User: The target is a putative acyl-CoA N-acyltransferase from Vibrio: MQKLTVIECKKDSPFVEPLEALFQQSWADFTFLNSGAFSSDLPPVFAALIGEKLAGGLSFTRHQAPNSERDAIWVNALSVLPEYRGRGIASHLLKYAVESITAHHLPFLYAYTNVPELYLSLGWFKMDIECEPEHCVMCLPLS

The starting design is a 65-residue minibinder: MKTKEERLYEQAKKLFANFGISLEEIFEKNGGNPRKALEAIIKKFGGFFYPLFRLFFRQLRKELQ

Predicted starting complex, target first:
Amino acid sequence: MQKLTVIECKKDSPFVEPLEALFQQSWADFTFLNSGAFSSDLPPVFAALIGEKLAGGLSFTRHQAPNSERDAIWVNALSVLPEYRGRGIASHLLKYAVESITAHHLPFLYAYTNVPELYLSLGWFKMDIECEPEHCVMCLPLS
Amino acid sequence: MKTKEERLYEQAKKLFANFGISLEEIFEKNGGNPRKALEAIIKKFGGFFYPLFRLFFRQLRKELQ
């Protein structure tokens, strides 16, 4: 059986370019290689591997909290390759993300998503914010 | 005290910098005017597909109404 592993994807990782390409399948102009995505001020970029193959990834960014001028951290991108979907990989990546954010001592973690049911199943709640069709802002309270 | 447009421009600058994009040229071409720069930013970048950019531009258009 091929095993699911989640790794921290550093700036010099061979998975950086495949991760960018994965995210570009959903967001054609996506790039994080020249951003602060690898900053020590953010939780790590995560790659999910099945065996030695990339299956999915998650990255963070800084942005203001919803309806606020307060700075916050957001799950910037979360994606799983089509052939690896339905195996709980996105949920696994989100659990790593939540654990990694605790060191930042923030009250909330945010995401903008078209799959709110995934986040709801992990204890996030939907914010009452007008969004484009099929999209929601999700919020997770942190300790 | 910063104006609403100054705060929104600073927010845009921070967001774009996280993705390696400088807004200084657009700001200067618009006479250092935050309102005009924000309008130009919407015009140039408002089609970005990034989830957080799409959310930001929706908020920005509302604030500039």

How does it sit?

Model: Its first helix lies along the target's Thr61 to Gln64 strand. A binder loop, Phe48 to Tyr50, meets the target loop around Trp27 and Asp29. The fourth helix sets leucines against target His63, Trp74, Tyr112 and Val137, and positive side chains against Glu130 and Glu132. All structures and binding changes here are computed, not measured.

User: If we introduce Phe56Asn, should we expect the binder to improve?

Model: No, expect a steep decline. Phe56, in the fourth helix, only grazes target His63, yet the variant cannot be placed reliably. That contact explains little; the ring may support the binder's own fold.

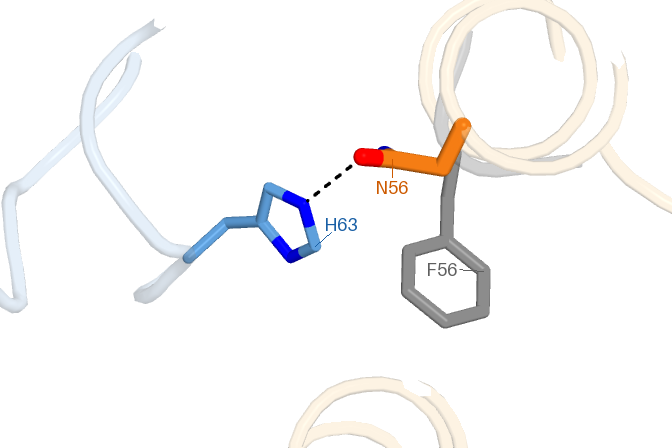
Phe56Asn beside target His63, with the old side chain gray, the new one orange and target residues blue. The close-ups each come from a single predicted structure, whose polar contacts are dashed; only those that persist from model to model count as bonds in the text.

User: I only have budget for variants that improve binding. Does Leu52Ala qualify?

Model: It doesn't; predicted binding falls sharply. Leu52 rests against target His63 and Trp74, and alanine is probably too short to fill that space. No dependable complex emerges.

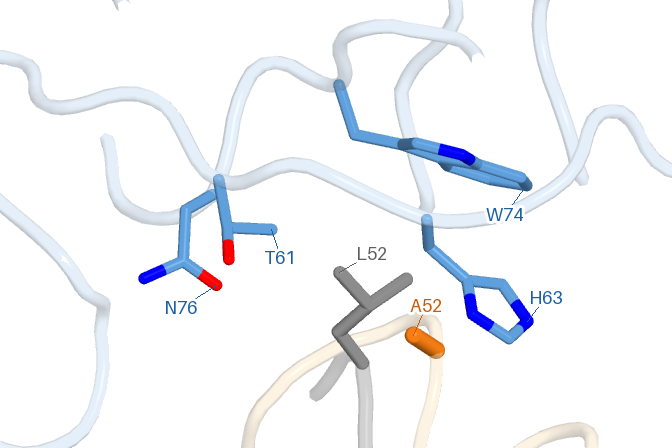
Leu52Ala with target Thr61, His63, Trp74 and Asn76.

User: True or false: with Arg54Tyr, the binder no longer binds as well as the parent sequence, our best so far.

Model: True, it is predicted to bind far less well. Arg54 forms a salt bridge from the fourth helix to target Glu132. Neutral tyrosine cannot replace that charge pairing, which may be why the variant's placement is uncertain.

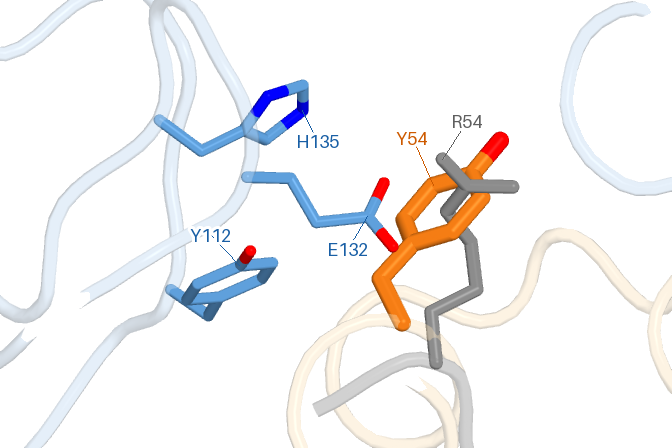
Arg54Tyr with target Tyr112, Glu132 and His135.

User: Phe48Met: good idea or bad idea for binding?

Model: Neither, really. Modelled binding holds steady. This loop position loosens against target Asp29, while binder Tyr50 shifts some contacts toward target Asn76. The ring seems dispensable, but without a gain, Phe48 stays.

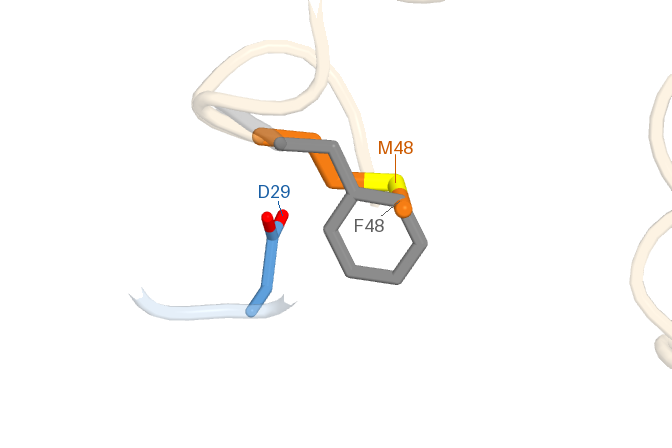
Phe48Met beside target Asp29.

User: Should we expect an improvement from Tyr50Gln?

Model: Yes, a large one is expected. Tyrosine hydrogen-bonds to the backbone of target Asp29 and Thr31. Glutamine bonds to Asp29 through both its side chain and backbone, keeps contact with target Phe30 and adds Trp27. A slimmer, flexible polar group apparently fits this loop better. This becomes the parent sequence.

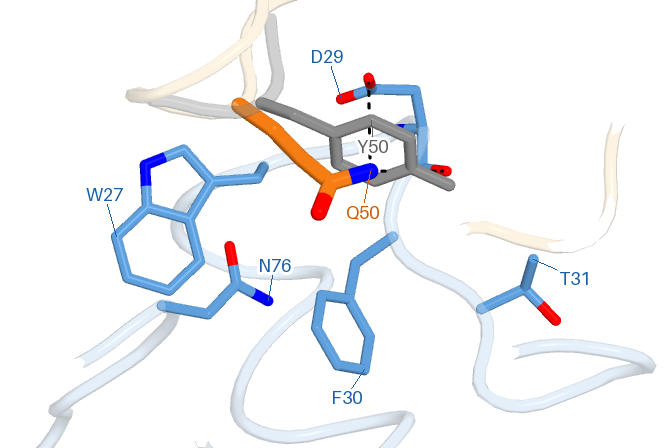
Tyr50Gln with target Trp27, Asp29, Phe30, Thr31 and Asn76.

User: Does Arg7Pro earn a place in my budget?

Model: It doesn't; computed binding drops heavily. Arg7 can form a salt bridge with target Glu69, whereas proline makes no lasting contact and probably disturbs the first helix.

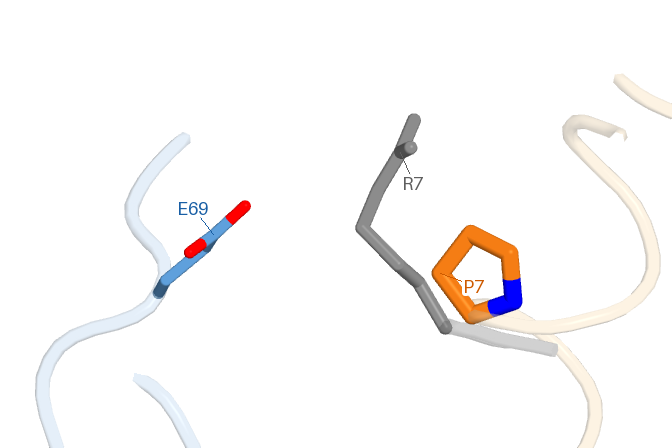
Arg7Pro beside target Glu69.

User: True or false: Pro51Ile weakens binding.

Model: True, and by a wide predicted margin. Pro51 starts the fourth helix, nestled against target Trp27 and Tyr112. The variant finds no convincing binding position, suggesting that proline's compact, rigid ring matters here.

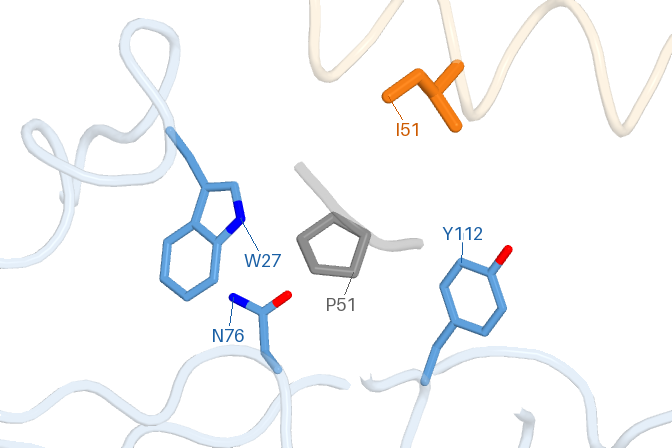
Pro51Ile, laid onto the parent sequence's pose, with target Trp27, Asn76 and Tyr112.

User: Is Phe49Lys a good idea or a bad one?

Model: Good idea, predicted affinity rises. Lysine gives up contact with target Ala28 but still lies against Trp27 and keeps the backbone hydrogen bond to Asp29. The contacts don't explain the gain, though positive charge near that aspartate may help. Lys49 is carried forward.

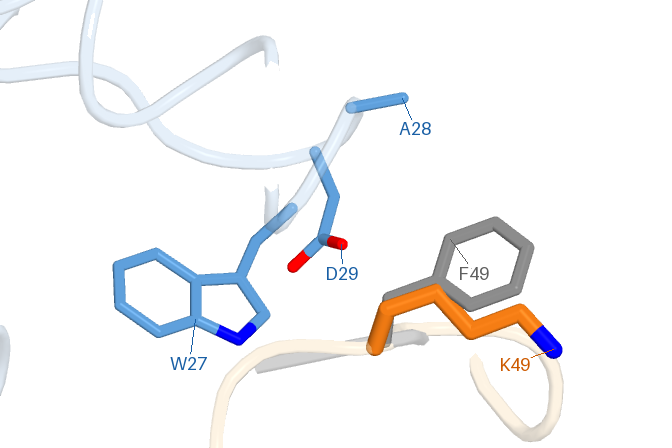
Phe49Lys with target Trp27, Ala28 and Asp29.

User: If we introduce Leu15His, should the binder improve?

Model: No, expect a large decline. Histidine keeps this first-helix contact with target His63 and adds a hydrogen bond. However, binder Asn18 loses its backbone bond to target Gly36, and binder Phe19 leaves target Asn76. Accommodating the ring may unsettle the helix's seating.

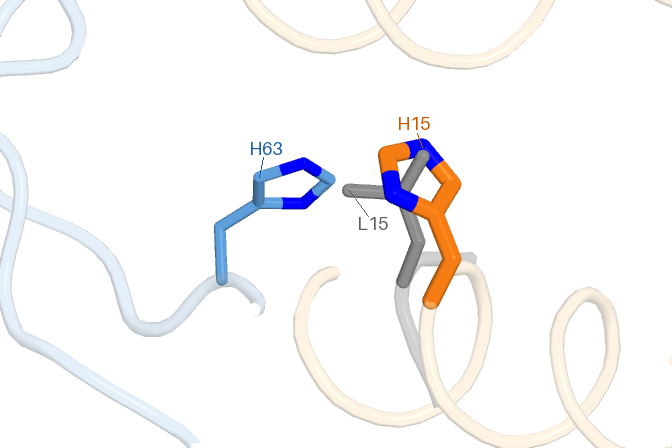
Leu15His beside target His63.

User: Does Arg7Tyr with Phe48Gln qualify as an improvement?

Model: It doesn't; predicted binding goes down. Arg7 now only brushes target Glu69, while tyrosine leans on it and hydrogen-bonds to Gln64. Gln48 keeps contact with target Asp29, but binder Gln50 loses its side-chain bond there. That loss may matter, though this trial cannot separate the replacements.

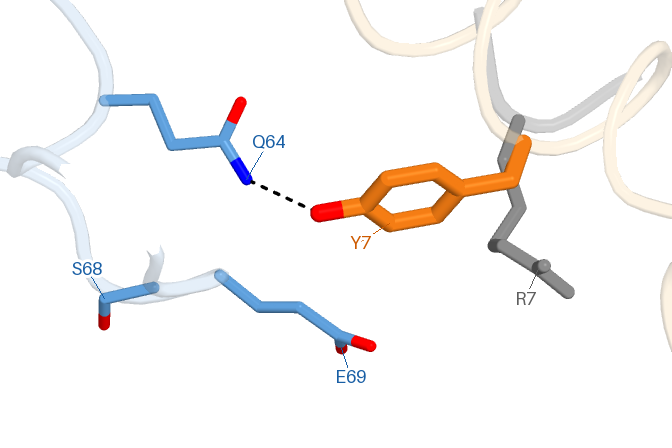
Arg7Tyr with target Gln64, Ser68 and Glu69.

User: True or false: Lys49Ser binds less well than the parent sequence.

Model: False; it is expected to bind about as well. Serine keeps the backbone bond to target Asp29 and trades Trp27 packing for a side-chain bond to Asp29. Binder Arg54 also loses a bond to target His135. Positive charge at 49 thus seems unnecessary, but Lys49 stays.

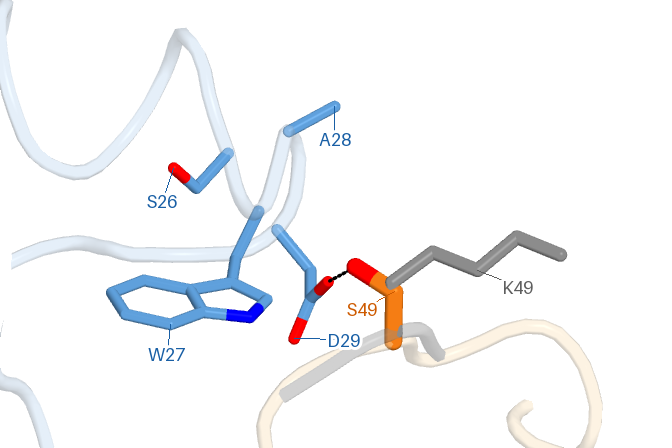
Lys49Ser with target Ser26, Trp27, Ala28 and Asp29.

User: Arg7Glu plus Phe19Leu: good or bad for binding?

Model: Bad; modelled binding plunges. Glu7 holds no stable contact and may be repelled by target Glu69. Leu19 loses phenylalanine's packing against target Thr61 and Asn76, merely skimming Leu33 and Asn34. Either replacement, or both, could be responsible.

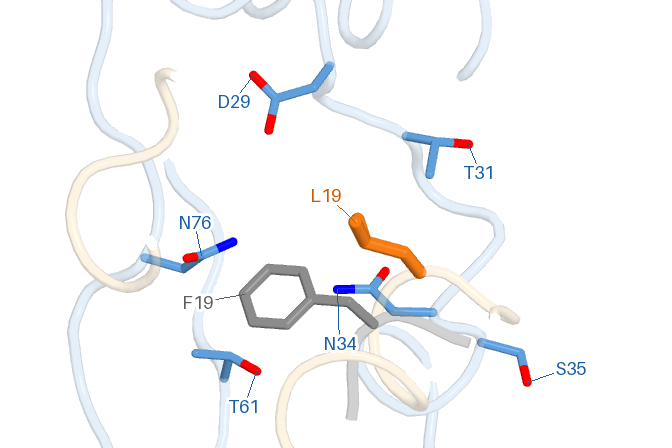
Phe19Leu with target Asp29, Thr31, Asn34, Ser35, Thr61 and Asn76.

User: Should we expect Lys62Met to help?

Model: No, expect no meaningful change. Methionine gives up the salt bridge to target Glu130, perhaps cheaply because binder Arg58 also pairs with that glutamate. Lys62 remains.

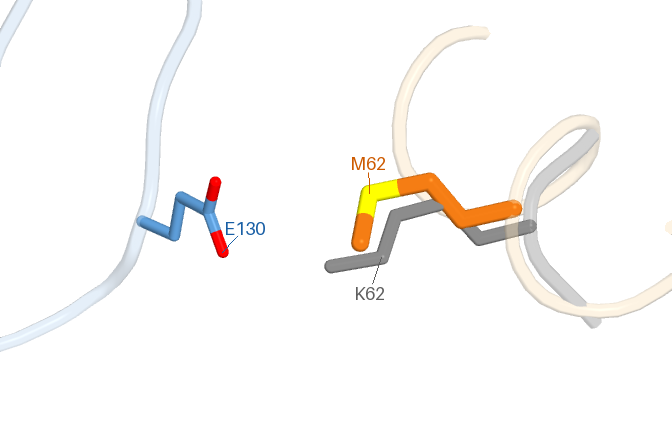
Lys62Met beside target Glu130.

User: Is the reversal, Gln50Tyr, worth my budget?

Model: It isn't; predicted binding is much weaker. Tyrosine retains target Phe30 but loses the Trp27 contact and the bonds to Asp29. Binder Lys49 and Pro51 also lose packing, suggesting that the ring displaces the loop.

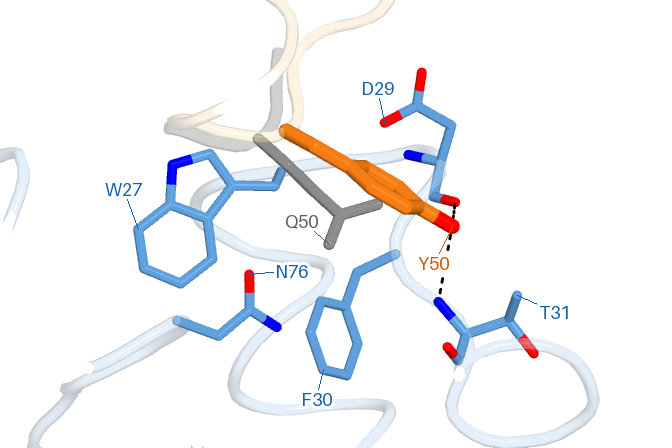
Gln50Tyr with target Trp27, Asp29, Phe30, Thr31 and Asn76.

User: True or false: Phe53His falls short of the parent sequence.

Model: True, computed binding is far poorer. This fourth-helix position hardly reaches the target, grazing Asp29 before and Asn34 after. Binder Phe19, however, moves from target Thr61 and Asn76 to Asn34 and Ser35, so Phe53 may brace the interface from within.

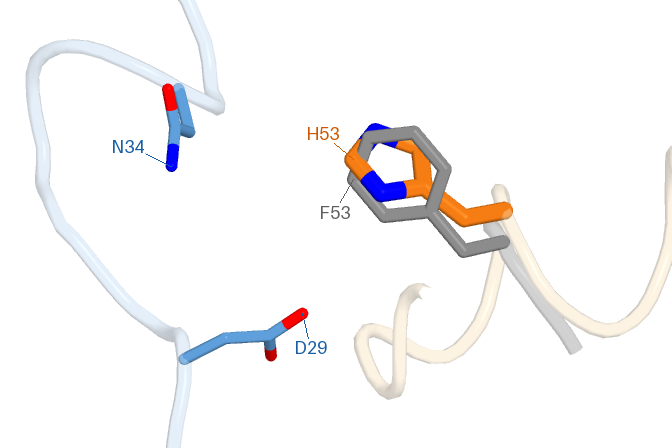
Phe53His with target Asp29 and Asn34.

User: What about Leu52Gln, good idea or bad?

Model: Bad idea; predicted binding drops steeply, with no trustworthy bound arrangement. Since both alanine and polar glutamine fare poorly, target His63 and Trp74 seem to need a partner that is both sizeable and hydrophobic.

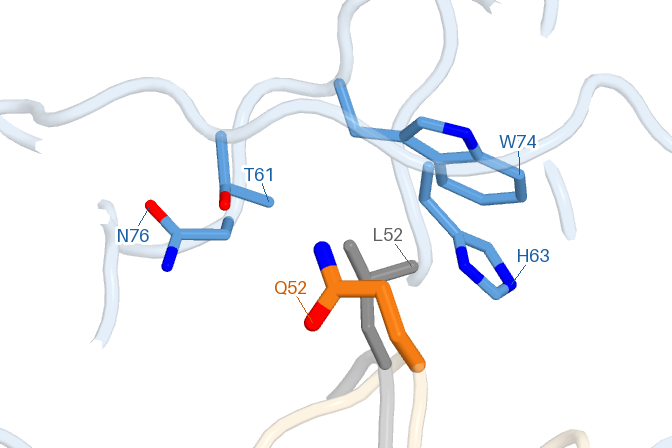
Leu52Gln with target Thr61, His63, Trp74 and Asn76.

User: If we combine Gly20Tyr and Gln50Tyr, should the binder improve?

Model: No, expect a large decline. Tyr20, in a loop, settles against target Asn34, which glycine scarcely reaches. Tyr50 bonds to target Asn76 but lacks glutamine's side-chain bond to Asp29, and binder Phe19 and Lys49 lose packing. Gln50Tyr alone is already very costly, so the effect of Gly20Tyr is unclear.

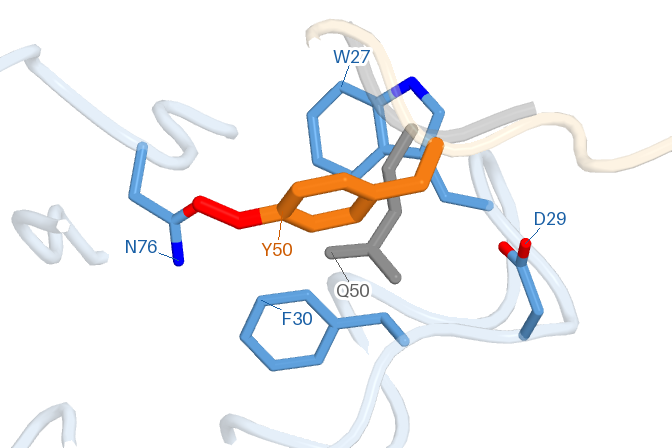
Gln50Tyr with target Trp27, Asp29, Phe30 and Asn76.

User: Does Leu15Thr with Arg58Phe qualify for the budget?

Model: It qualifies; predicted binding goes up. Phe58 gives up arginine's salt bridge but lies across target Glu130, Cys131 and Glu132. The smaller Thr15 eases off target His63. Nearby, binder Lys14 and Asn18 gain bonds to target Asp71, though Asn18 loses those to target Gly36 and Arg62. Neither replacement can be credited alone, and both are kept.

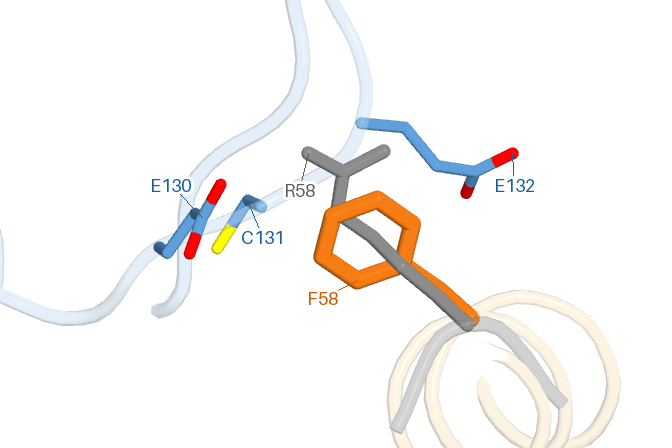
Arg58Phe with target Glu130, Cys131 and Glu132.

User: Which design ranks best overall?

Model: The one carrying Leu15Thr, Phe49Lys, Tyr50Gln and Arg58Phe: MKTKEERLYEQAKKTFANFGISLEEIFEKNGGNPRKALEAIIKKFGGFKQPLFRLFFFQLRKELQ

It is predicted to bind far better than the start, and its interface is modelled with confidence.

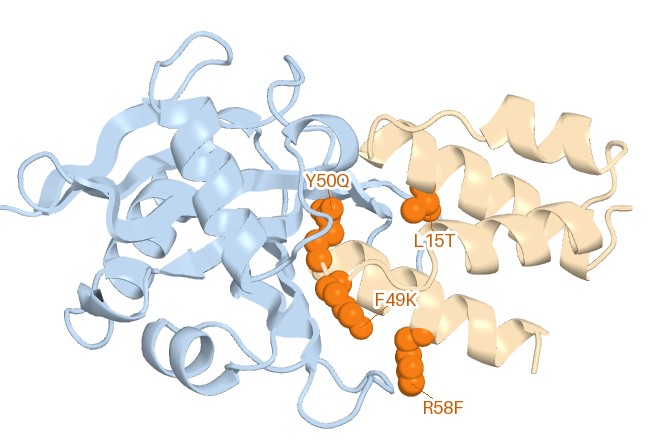
The final complex, target pale blue and binder pale orange, with side chains that differ from the start as orange spheres.

User: What does this target want from a binder?

Model: The predictions favor a hydrophobic centre, with binder Pro51, Leu52 and the untested Leu55 covering target Trp27, His63, Trp74 and Tyr112. Beside it, they favor glutamine at binder position 50 to hydrogen-bond with target Asp29, and arginine at 54 to pair with target Glu132. Phenylalanines at binder positions 53 and 56 look important despite little direct contact, and Phe19 may be too.

The binder's edges are more tolerant. Lysine or serine suits 49, methionine is tolerated at 48 and 62, and Thr15 with Phe58 is favored as a pair. The predictions argue against tyrosine at 50 or 54, isoleucine at 51, a small or polar residue at 52, polar replacements at 53 or 56, histidine at 15 and proline at 7.